Designing a helical binder for a bacterial anti-sigma factor antagonist

How can a small protein cover a greasy surface while also satisfying the polar groups around it? This site on a bacterial anti-sigma factor antagonist poses that problem, mixing leucines and isoleucines with exposed glycines, hydroxyl groups and charges.

Target sequence: MNFDVTEERGVILIILNGEMVGGPDATALSEKLHDLITDNKKKIMLDMSEVRWMNSSGLGILIGALNTIRKADGNLKLFGLTDKPRHLLKITQLDKVFDICQTKEEAIDQFV

Starting binder, 76 residues: GVDELIDELIRGNEAIEKYVPNPVYQSVAEGERGLLEIVRRLPLEYAVEFAMEFKEAYESLRAQAEAWLAEQAANN

Here is the predicted structure of the unmutated complex.
């Protein structure tokens, strides 16, 4: 997994690419989130539309990200869930914990 | 069994949260530990599969944290 970071209308967009399976990529994302929070960037959305595979450890990465952002009084939104990540969120009932939007524009509009 | 593996993984991630003074690693460990509590309550087939995946993730995280600790000690 790798990711790209951009900013759009005051909201940080992190575009995830590849398989979300834990390991060094979890640490890389955690480092980026801590850097963003230090810069007072607390409105964060994850674009998951290019993540077609995820295991349970990948779901742990999402929980870690949520906790990190919430401790800083920020908000995390997800959009673009594909079948496998959606399935994992559903069976763990974490689909009720995450703020899930259908599109990037919906996520941005909800930060207003 | 799988419950014993889950308990070991929770304790391992808790140790990273408590004893590795690096919030990057602490945050990852917190997320993994939080999800392991959920995994314990899932049907057995999911719990076994997920616990094995978390074992691999924990071993990677521990190796990174140990390398970071060794680097800090060498720089002192």
């Amino acid at each position: 997994m790798n990711f790209d970071v951009t900013e759009e209308r005051g909201v940080i967009l992190i575009i995830l690419n590849g398989e979300m399976v834990g390991g060094p990529d979890a640490t890389a994302l955690s480092e980026k989130l801590h850097d963003l929070i230090t810069d007072n960037k607390k409105k964060i959305m994850l674009d998951m539309s290019e993540v077609r595979w995820m295991n349970s450890s990948g779901l742990g990465i999402l929980i870690g990200a949520l906790n990190t952002i919430r401790k800083a009084d920020g908000n995390l939104k997800l959009f673009g869930l594909t079948d496998k990540p959606r399935h994992l969120l559903k069976i763990t009932q974490l689909d009720k914990v995450f703020d899930i939007c259908q599109t990037k524009e919906e996520a941005i509009d909800q930060f207003v | 069994g799988v419950d014993e593996l889950i308990d070991e993984l929770i304790r391992g991630n808790e140790a990273i949260e408590k004893y590795v003074p690096n919030p990057v690693y602490q945050s990852v460990a917190e997320g993994e530990r939080g999800l392991l509590e959920i995994v314990r309550r899932l049907p057995l087939e999911y719990a076994v599969e997920f616990a094995m995946e978390f074992k691999e993730a924990y071993e990677s995280l521990r190796a990174q944290a140990e390398a970071w600790l060794a680097e800090q000690a060498a720089n002192n």

Every structure and binding outcome here comes from computation, and nothing has been measured. The binder meets the site with its second and third helices. Each round edits the current lead, initially the starting design, and is compared with it. Residues belong to the binder unless marked as the target's.

Round 1. Do S to F at position 27 and L to V at position 61 leave affinity intact? Prediction: no, it drops sharply. S27, in the second helix, hydrogen-bonds to target H34 and T68, while L61, in the third, grazes target T27. The variant cannot be placed reliably, perhaps because a bulky ring replaces a small polar group.

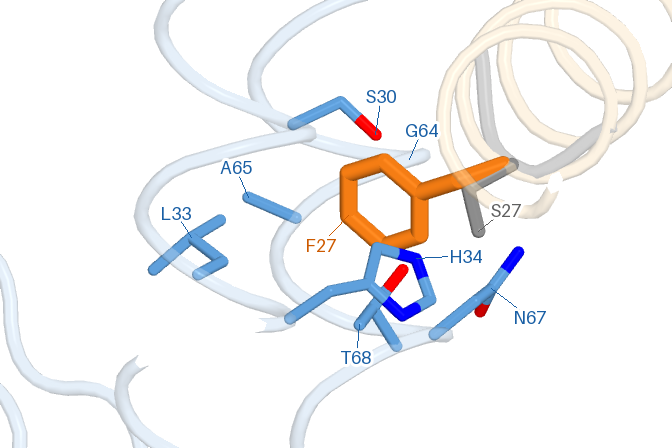
S to F at position 27, overlaid on the earlier pose near target H34 and T68, with the old side chain gray, the new one orange and target residues blue. In every panel, a dashed line is a polar contact in that particular model; the text follows the consensus of the predictions, so the two can differ.

Round 2. Do Y to F at position 46 and F to K at position 50 improve on the current lead? Prediction: no, a large step backward. Both original rings, in the third helix, lie against target I91, and F50 also meets target S56 and L88. No dependable pose emerges. Lysine's charge plausibly suits this greasy patch poorly.

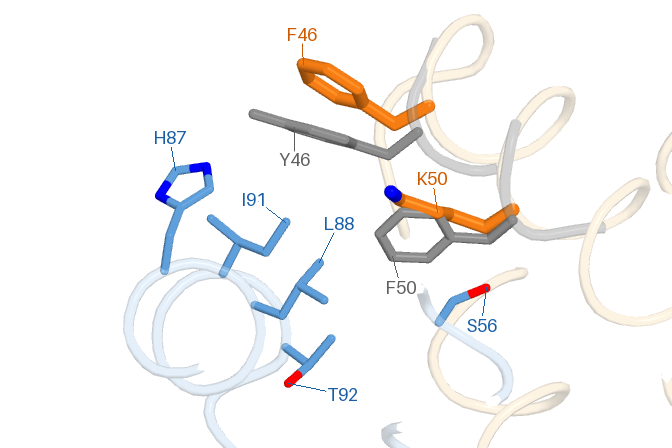
Edits at positions 46 and 50, with target S56, L88 and I91.

Round 3. Would you keep G to E at position 31 with L to F at position 35? Prediction: drop them; binding suffers badly. These second-helix residues face the target's helix around G60, which G31 skims and L35 rests on. The new pose is uncertain, but crowding is a reasonable guess.

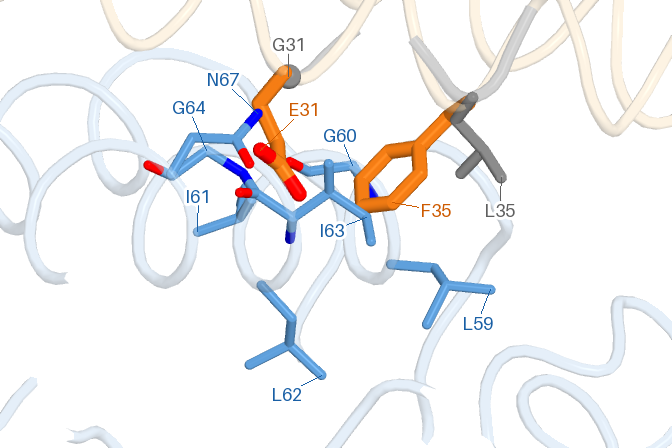
Edits at positions 31 and 35, overlaid on the earlier pose near target G60, I63 and G64.

Round 4. With I to L at position 38 and F to Q at position 50, does binding match, exceed or fall short of the current lead's? Prediction: it falls far short. I38, in the second helix, sits against target T92 and L94. The variant's placement is unresolved, though a second polar replacement for F50 faring poorly suggests the ring matters.

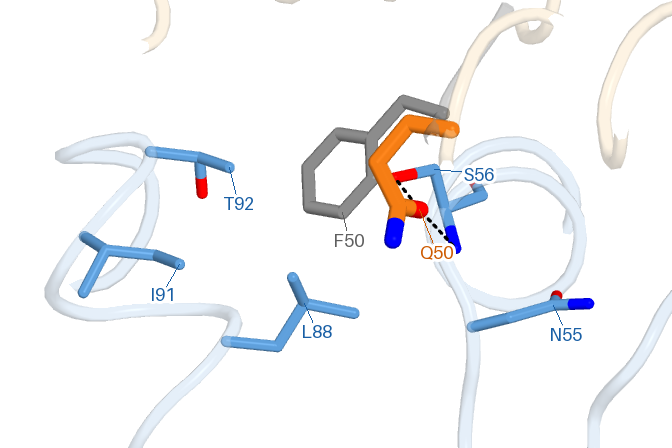
F to Q at position 50, with target S56, L88 and I91.

Round 5. With E to M at position 32 and S to E at position 60, does the binder become less sticky? Prediction: no, about equally sticky. M32 gives up a hydrogen bond to target S57, and L35 leaves target G60, while E60 settles against the target's loop at G23. These changes may cancel or simply matter little.

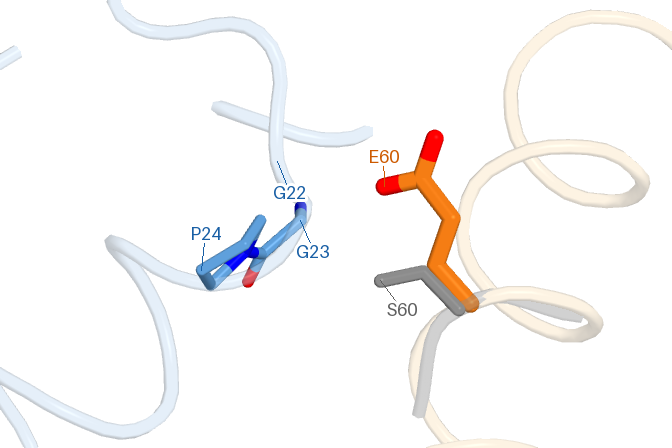
S to E at position 60, with target G22, G23 and P24.

Round 6. Do I to Y at position 38 and E to N at position 53 make the binder stickier? Prediction: no, less sticky. Y38 makes no lasting contact where isoleucine covered target T92 and L94. In the third helix, the shorter N53 still hydrogen-bonds to target S56 but loses glutamate's bond to that residue's backbone. Either loss could be responsible.

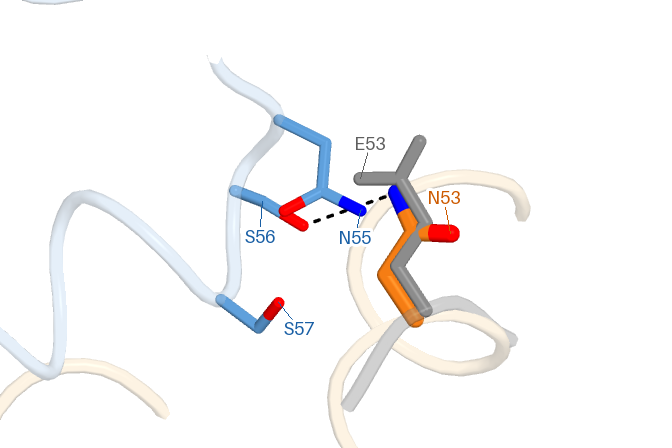
E to N at position 53, with target N55, S56 and S57.

Round 7. Is affinity intact after S to N at position 27 and V to F at position 28? Prediction: no, it drops. N27 trades target H34 and T68 for target N67 and K71, and F28 extends beyond target A26 to T27, G60 and I61. However, P23 and V24 lose their backbone hydrogen bonds to the target, suggesting that the larger side chains unseat this end of the helix.

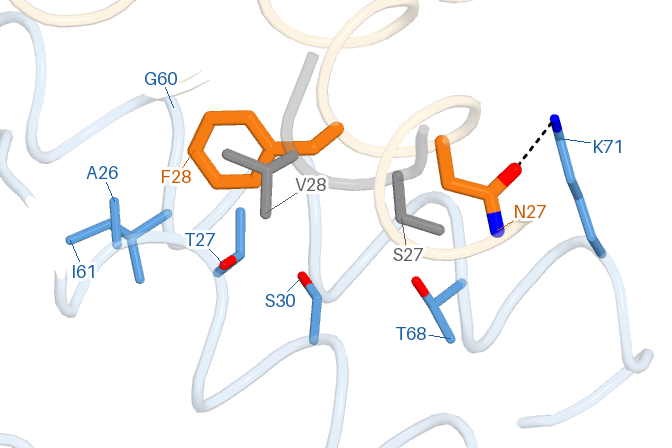
Edits at positions 27 and 28, with target A26, T27, T68 and K71.

Round 8. Are E to Q at position 32 and G to Q at position 34 an improvement on the current lead? Prediction: yes, an improvement. Q32 loses the hydrogen bond to target S57. Where glycine made no lasting contact, Q34 lies against target I63 and hydrogen-bonds to target N67. Its carbon chain and amide tip seem to suit these mixed neighbors, although neither edit is tested alone. This variant becomes the current lead.

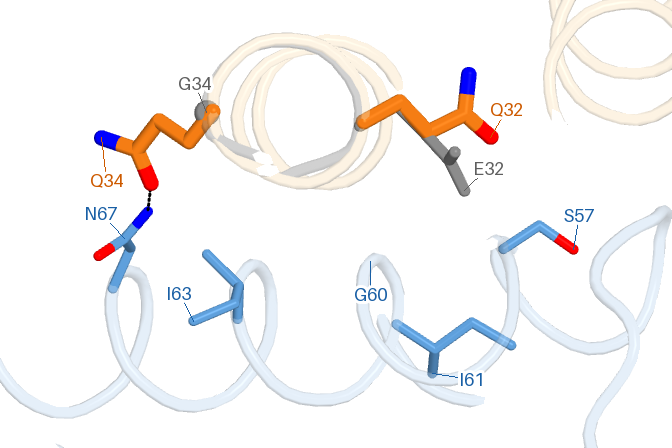
Glutamine edits at positions 32 and 34, with target S57, I63 and N67.

Round 9. Would you keep or drop E to G at position 30 with Y to A at position 46? Prediction: drop them; binding suffers greatly. Position 30 loses its salt bridge to target K71 and its contact with target N67. A46 cannot reach target I91, and I38 slips off target T92. The damage cannot be assigned to one edit.

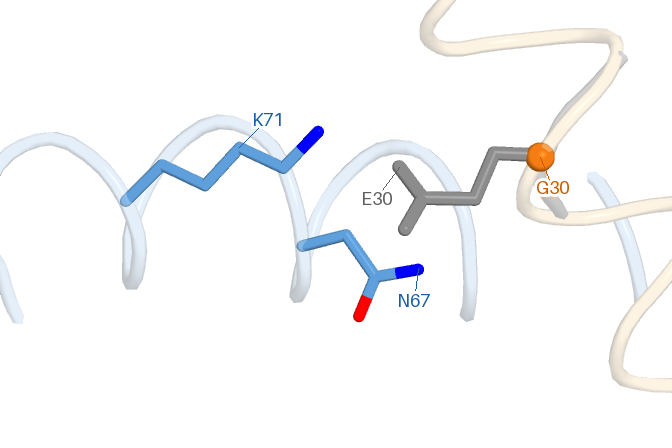
E to G at position 30, with target N67 and K71.

Round 10. How does binding compare with the current lead's after Y to R at position 46 and Q to R at position 64? Prediction: it falls far short. R46 still meets target I91, but puts a charged side chain where a ring was. Further along the third helix, R64 only brushes target T27, losing glutamine's hydrogen bond. Both may contribute.

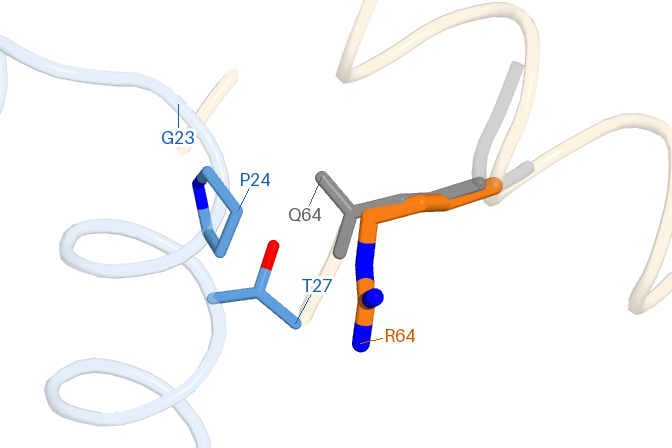
Q to R at position 64, with target G23, P24 and T27.

Round 11. Do V to I at position 28 and L to M at position 35 make the binder less sticky? Prediction: no, it becomes stickier. I28 shifts from target A26 toward S30, though V24 loses its hydrogen bond there. M35 keeps target L59, G60 and I63 and adds L94, perhaps helped by its flexibility. This variant becomes the current lead.

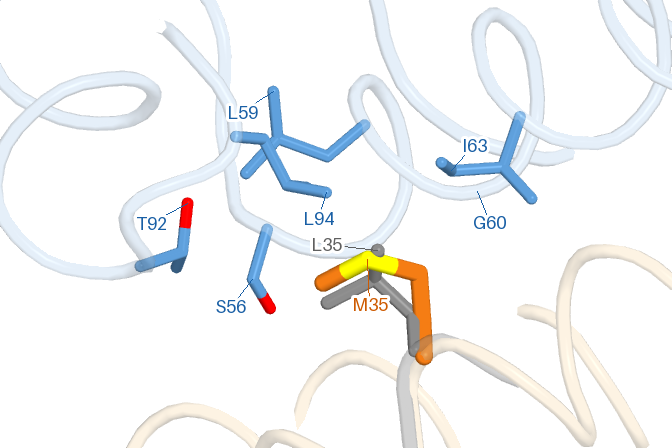
L to M at position 35, with target L59, G60, I63 and L94.

Round 12. Is the binder stickier with E to S at position 30 and M to S at position 35? Prediction: no, about equally sticky. S30 loses the salt bridge to target K71. S35 swaps hydrophobic packing for a hydrogen bond to the backbone of target G60, and A57 reaches target G22. Neither the bridge nor bulk at position 35 appears essential. The current lead stays.

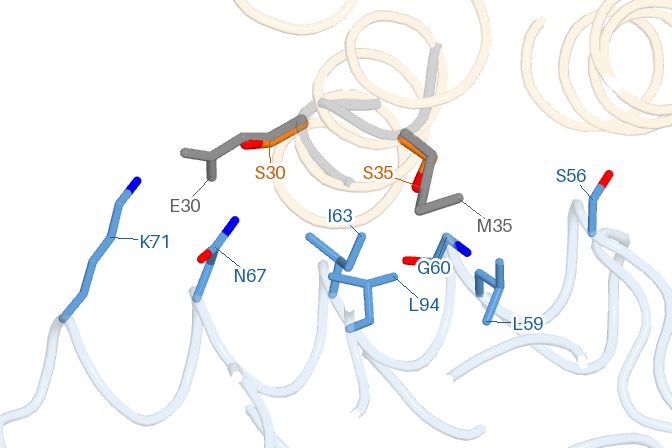
Serine edits at positions 30 and 35, with target G60, N67 and K71.

Round 13. Do I to V at position 28 and M to G at position 35 leave affinity intact? Prediction: it actually increases. Both positions now only skim the target, but P23, V24 and F50 regain backbone hydrogen bonds to target H34, S30 and S56, respectively. With valine restored, only glycine at position 35 distinguishes this variant from the round 8 design, so removing that side chain may let the binder seat better. It becomes the current lead.

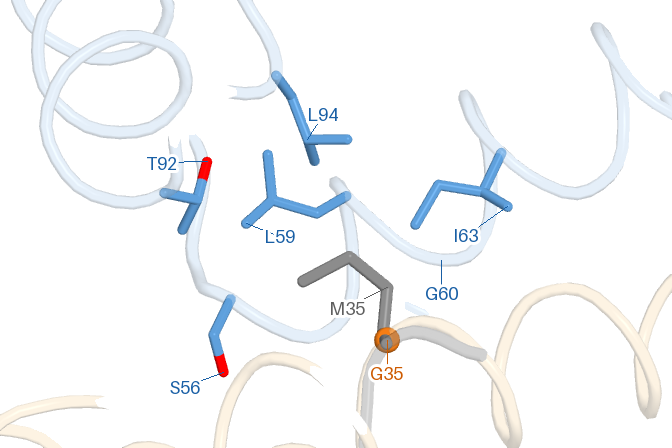
M to G at position 35, with target L59, G60, I63 and L94.

Round 14. Do G to F at position 35 and E to R at position 53 improve on the current lead? Prediction: no, a major step backward. F35 spreads across target S56, L59, I63, T92 and L94, yet R53 loses the hydrogen bonds to target S56, and I38 leaves target T92. Added packing apparently cannot compensate, and may itself crowd the interface.

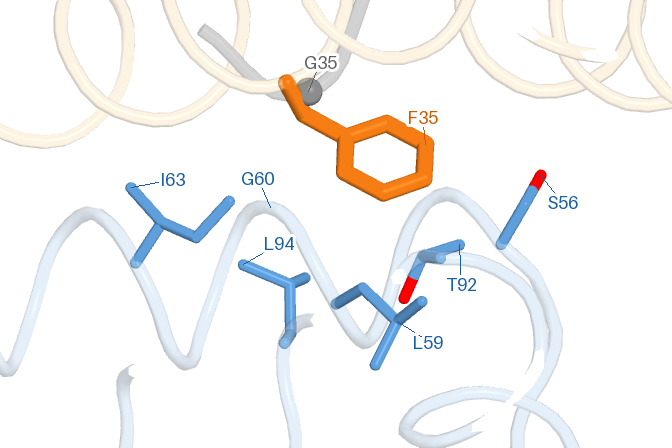
G to F at position 35, with target L59, I63, T92 and L94.

Round 15. Would you keep E to N at position 53 with A to R at position 57? Prediction: drop them; binding suffers severely. N53 again misses the backbone of target S56. R57 reaches beyond target G22 to G23 and S57, possibly bringing too much bulk and charge against that loop.

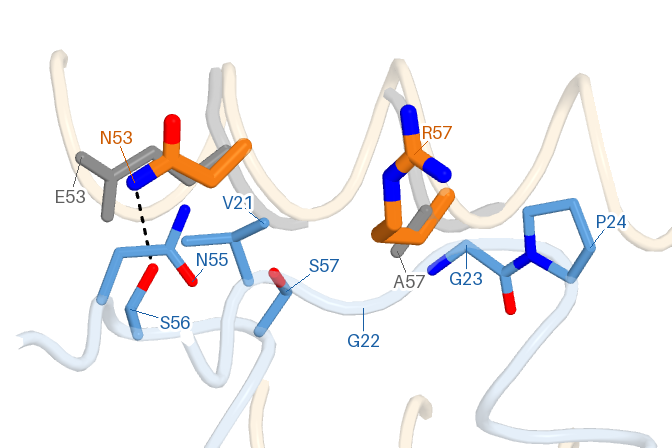
Edits at positions 53 and 57, with target G22, G23, S56 and S57.

Round 16. With E to Y at position 53 and F to S at position 54, is binding retained, raised or reduced? Prediction: it falls far short of the current lead's. Y53 loses the hydrogen bonds to target S56. S54 forms one, but sacrifices the ring's packing on target S56 and S57. Distant bonds from P23 and S27 also vanish, suggesting that the whole binder shifts.

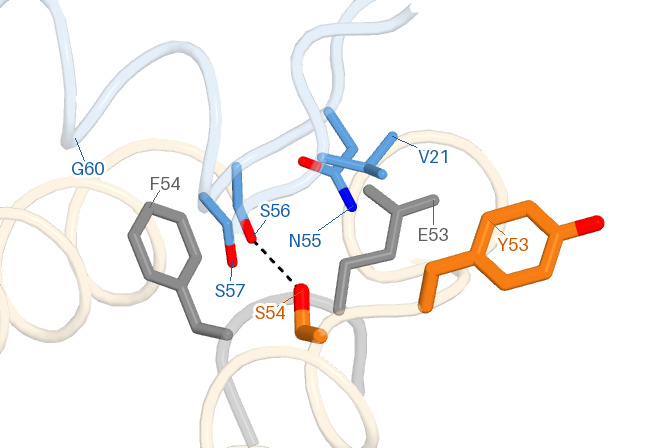
Edits at positions 53 and 54, with target N55, S56 and S57.

Round 17. With I to V at position 38 and F to I at position 54, is the binder less sticky? Prediction: yes, less sticky. V38 keeps target T92 but loses L94, and I54 keeps target S56 but loses S57. Both remain hydrophobic, so shorter reach is a likely explanation.

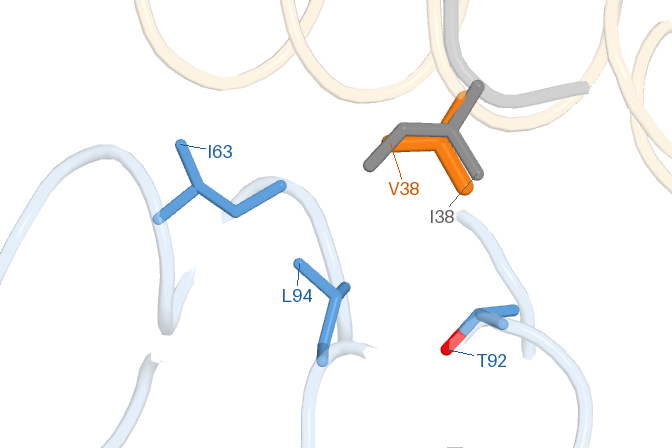
I to V at position 38, with target I63, T92 and L94.

The best design comes from round 13. It differs from the start by Q32, Q34 and G35, has a confidently modelled interface, and is predicted to bind far better.

Final sequence: GVDELIDELIRGNEAIEKYVPNPVYQSVAEGQRQGLEIVRRLPLEYAVEFAMEFKEAYESLRAQAEAWLAEQAANN

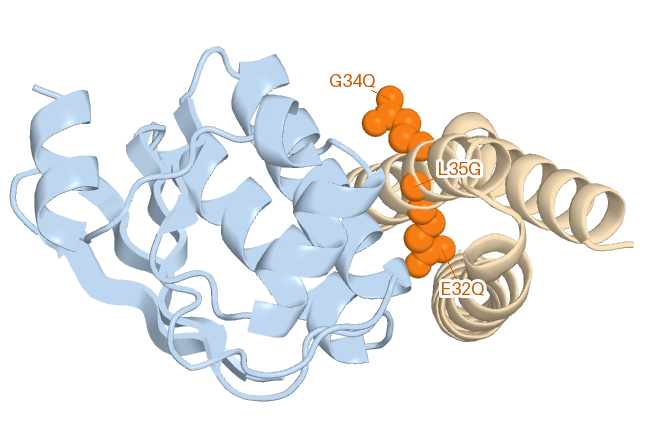
The final complex, with the target pale blue, the binder pale orange and side chains that differ from the start as orange spheres.

What does this target want? Because the edits come in pairs, most preferences are inferences. The predictions favor hydrophobic cover of target L88, I91, T92 and L94, supplied by I38 and the rings of Y46 and F50, with F54 against target S56 and S57. They also favor well-placed polar partners: E53 for target S56, S27 for target H34 and T68, Q34 for target N67, and Q64 for target T27. Glutamate suits the start of a target helix at S56, where backbone NH groups are typically exposed.

Facing target G60 and I63, the predictions favor glycines at positions 31 and 35, although methionine and serine are tolerated at 35. They disfavor variants with phenylalanine at 27, 28 or 35, polar replacements for F50 or F54, arginine at 46, 57 or 64, or any tested substitute for I38 or E53. Extra contacts seem to help only when the rest of the binder stays well seated.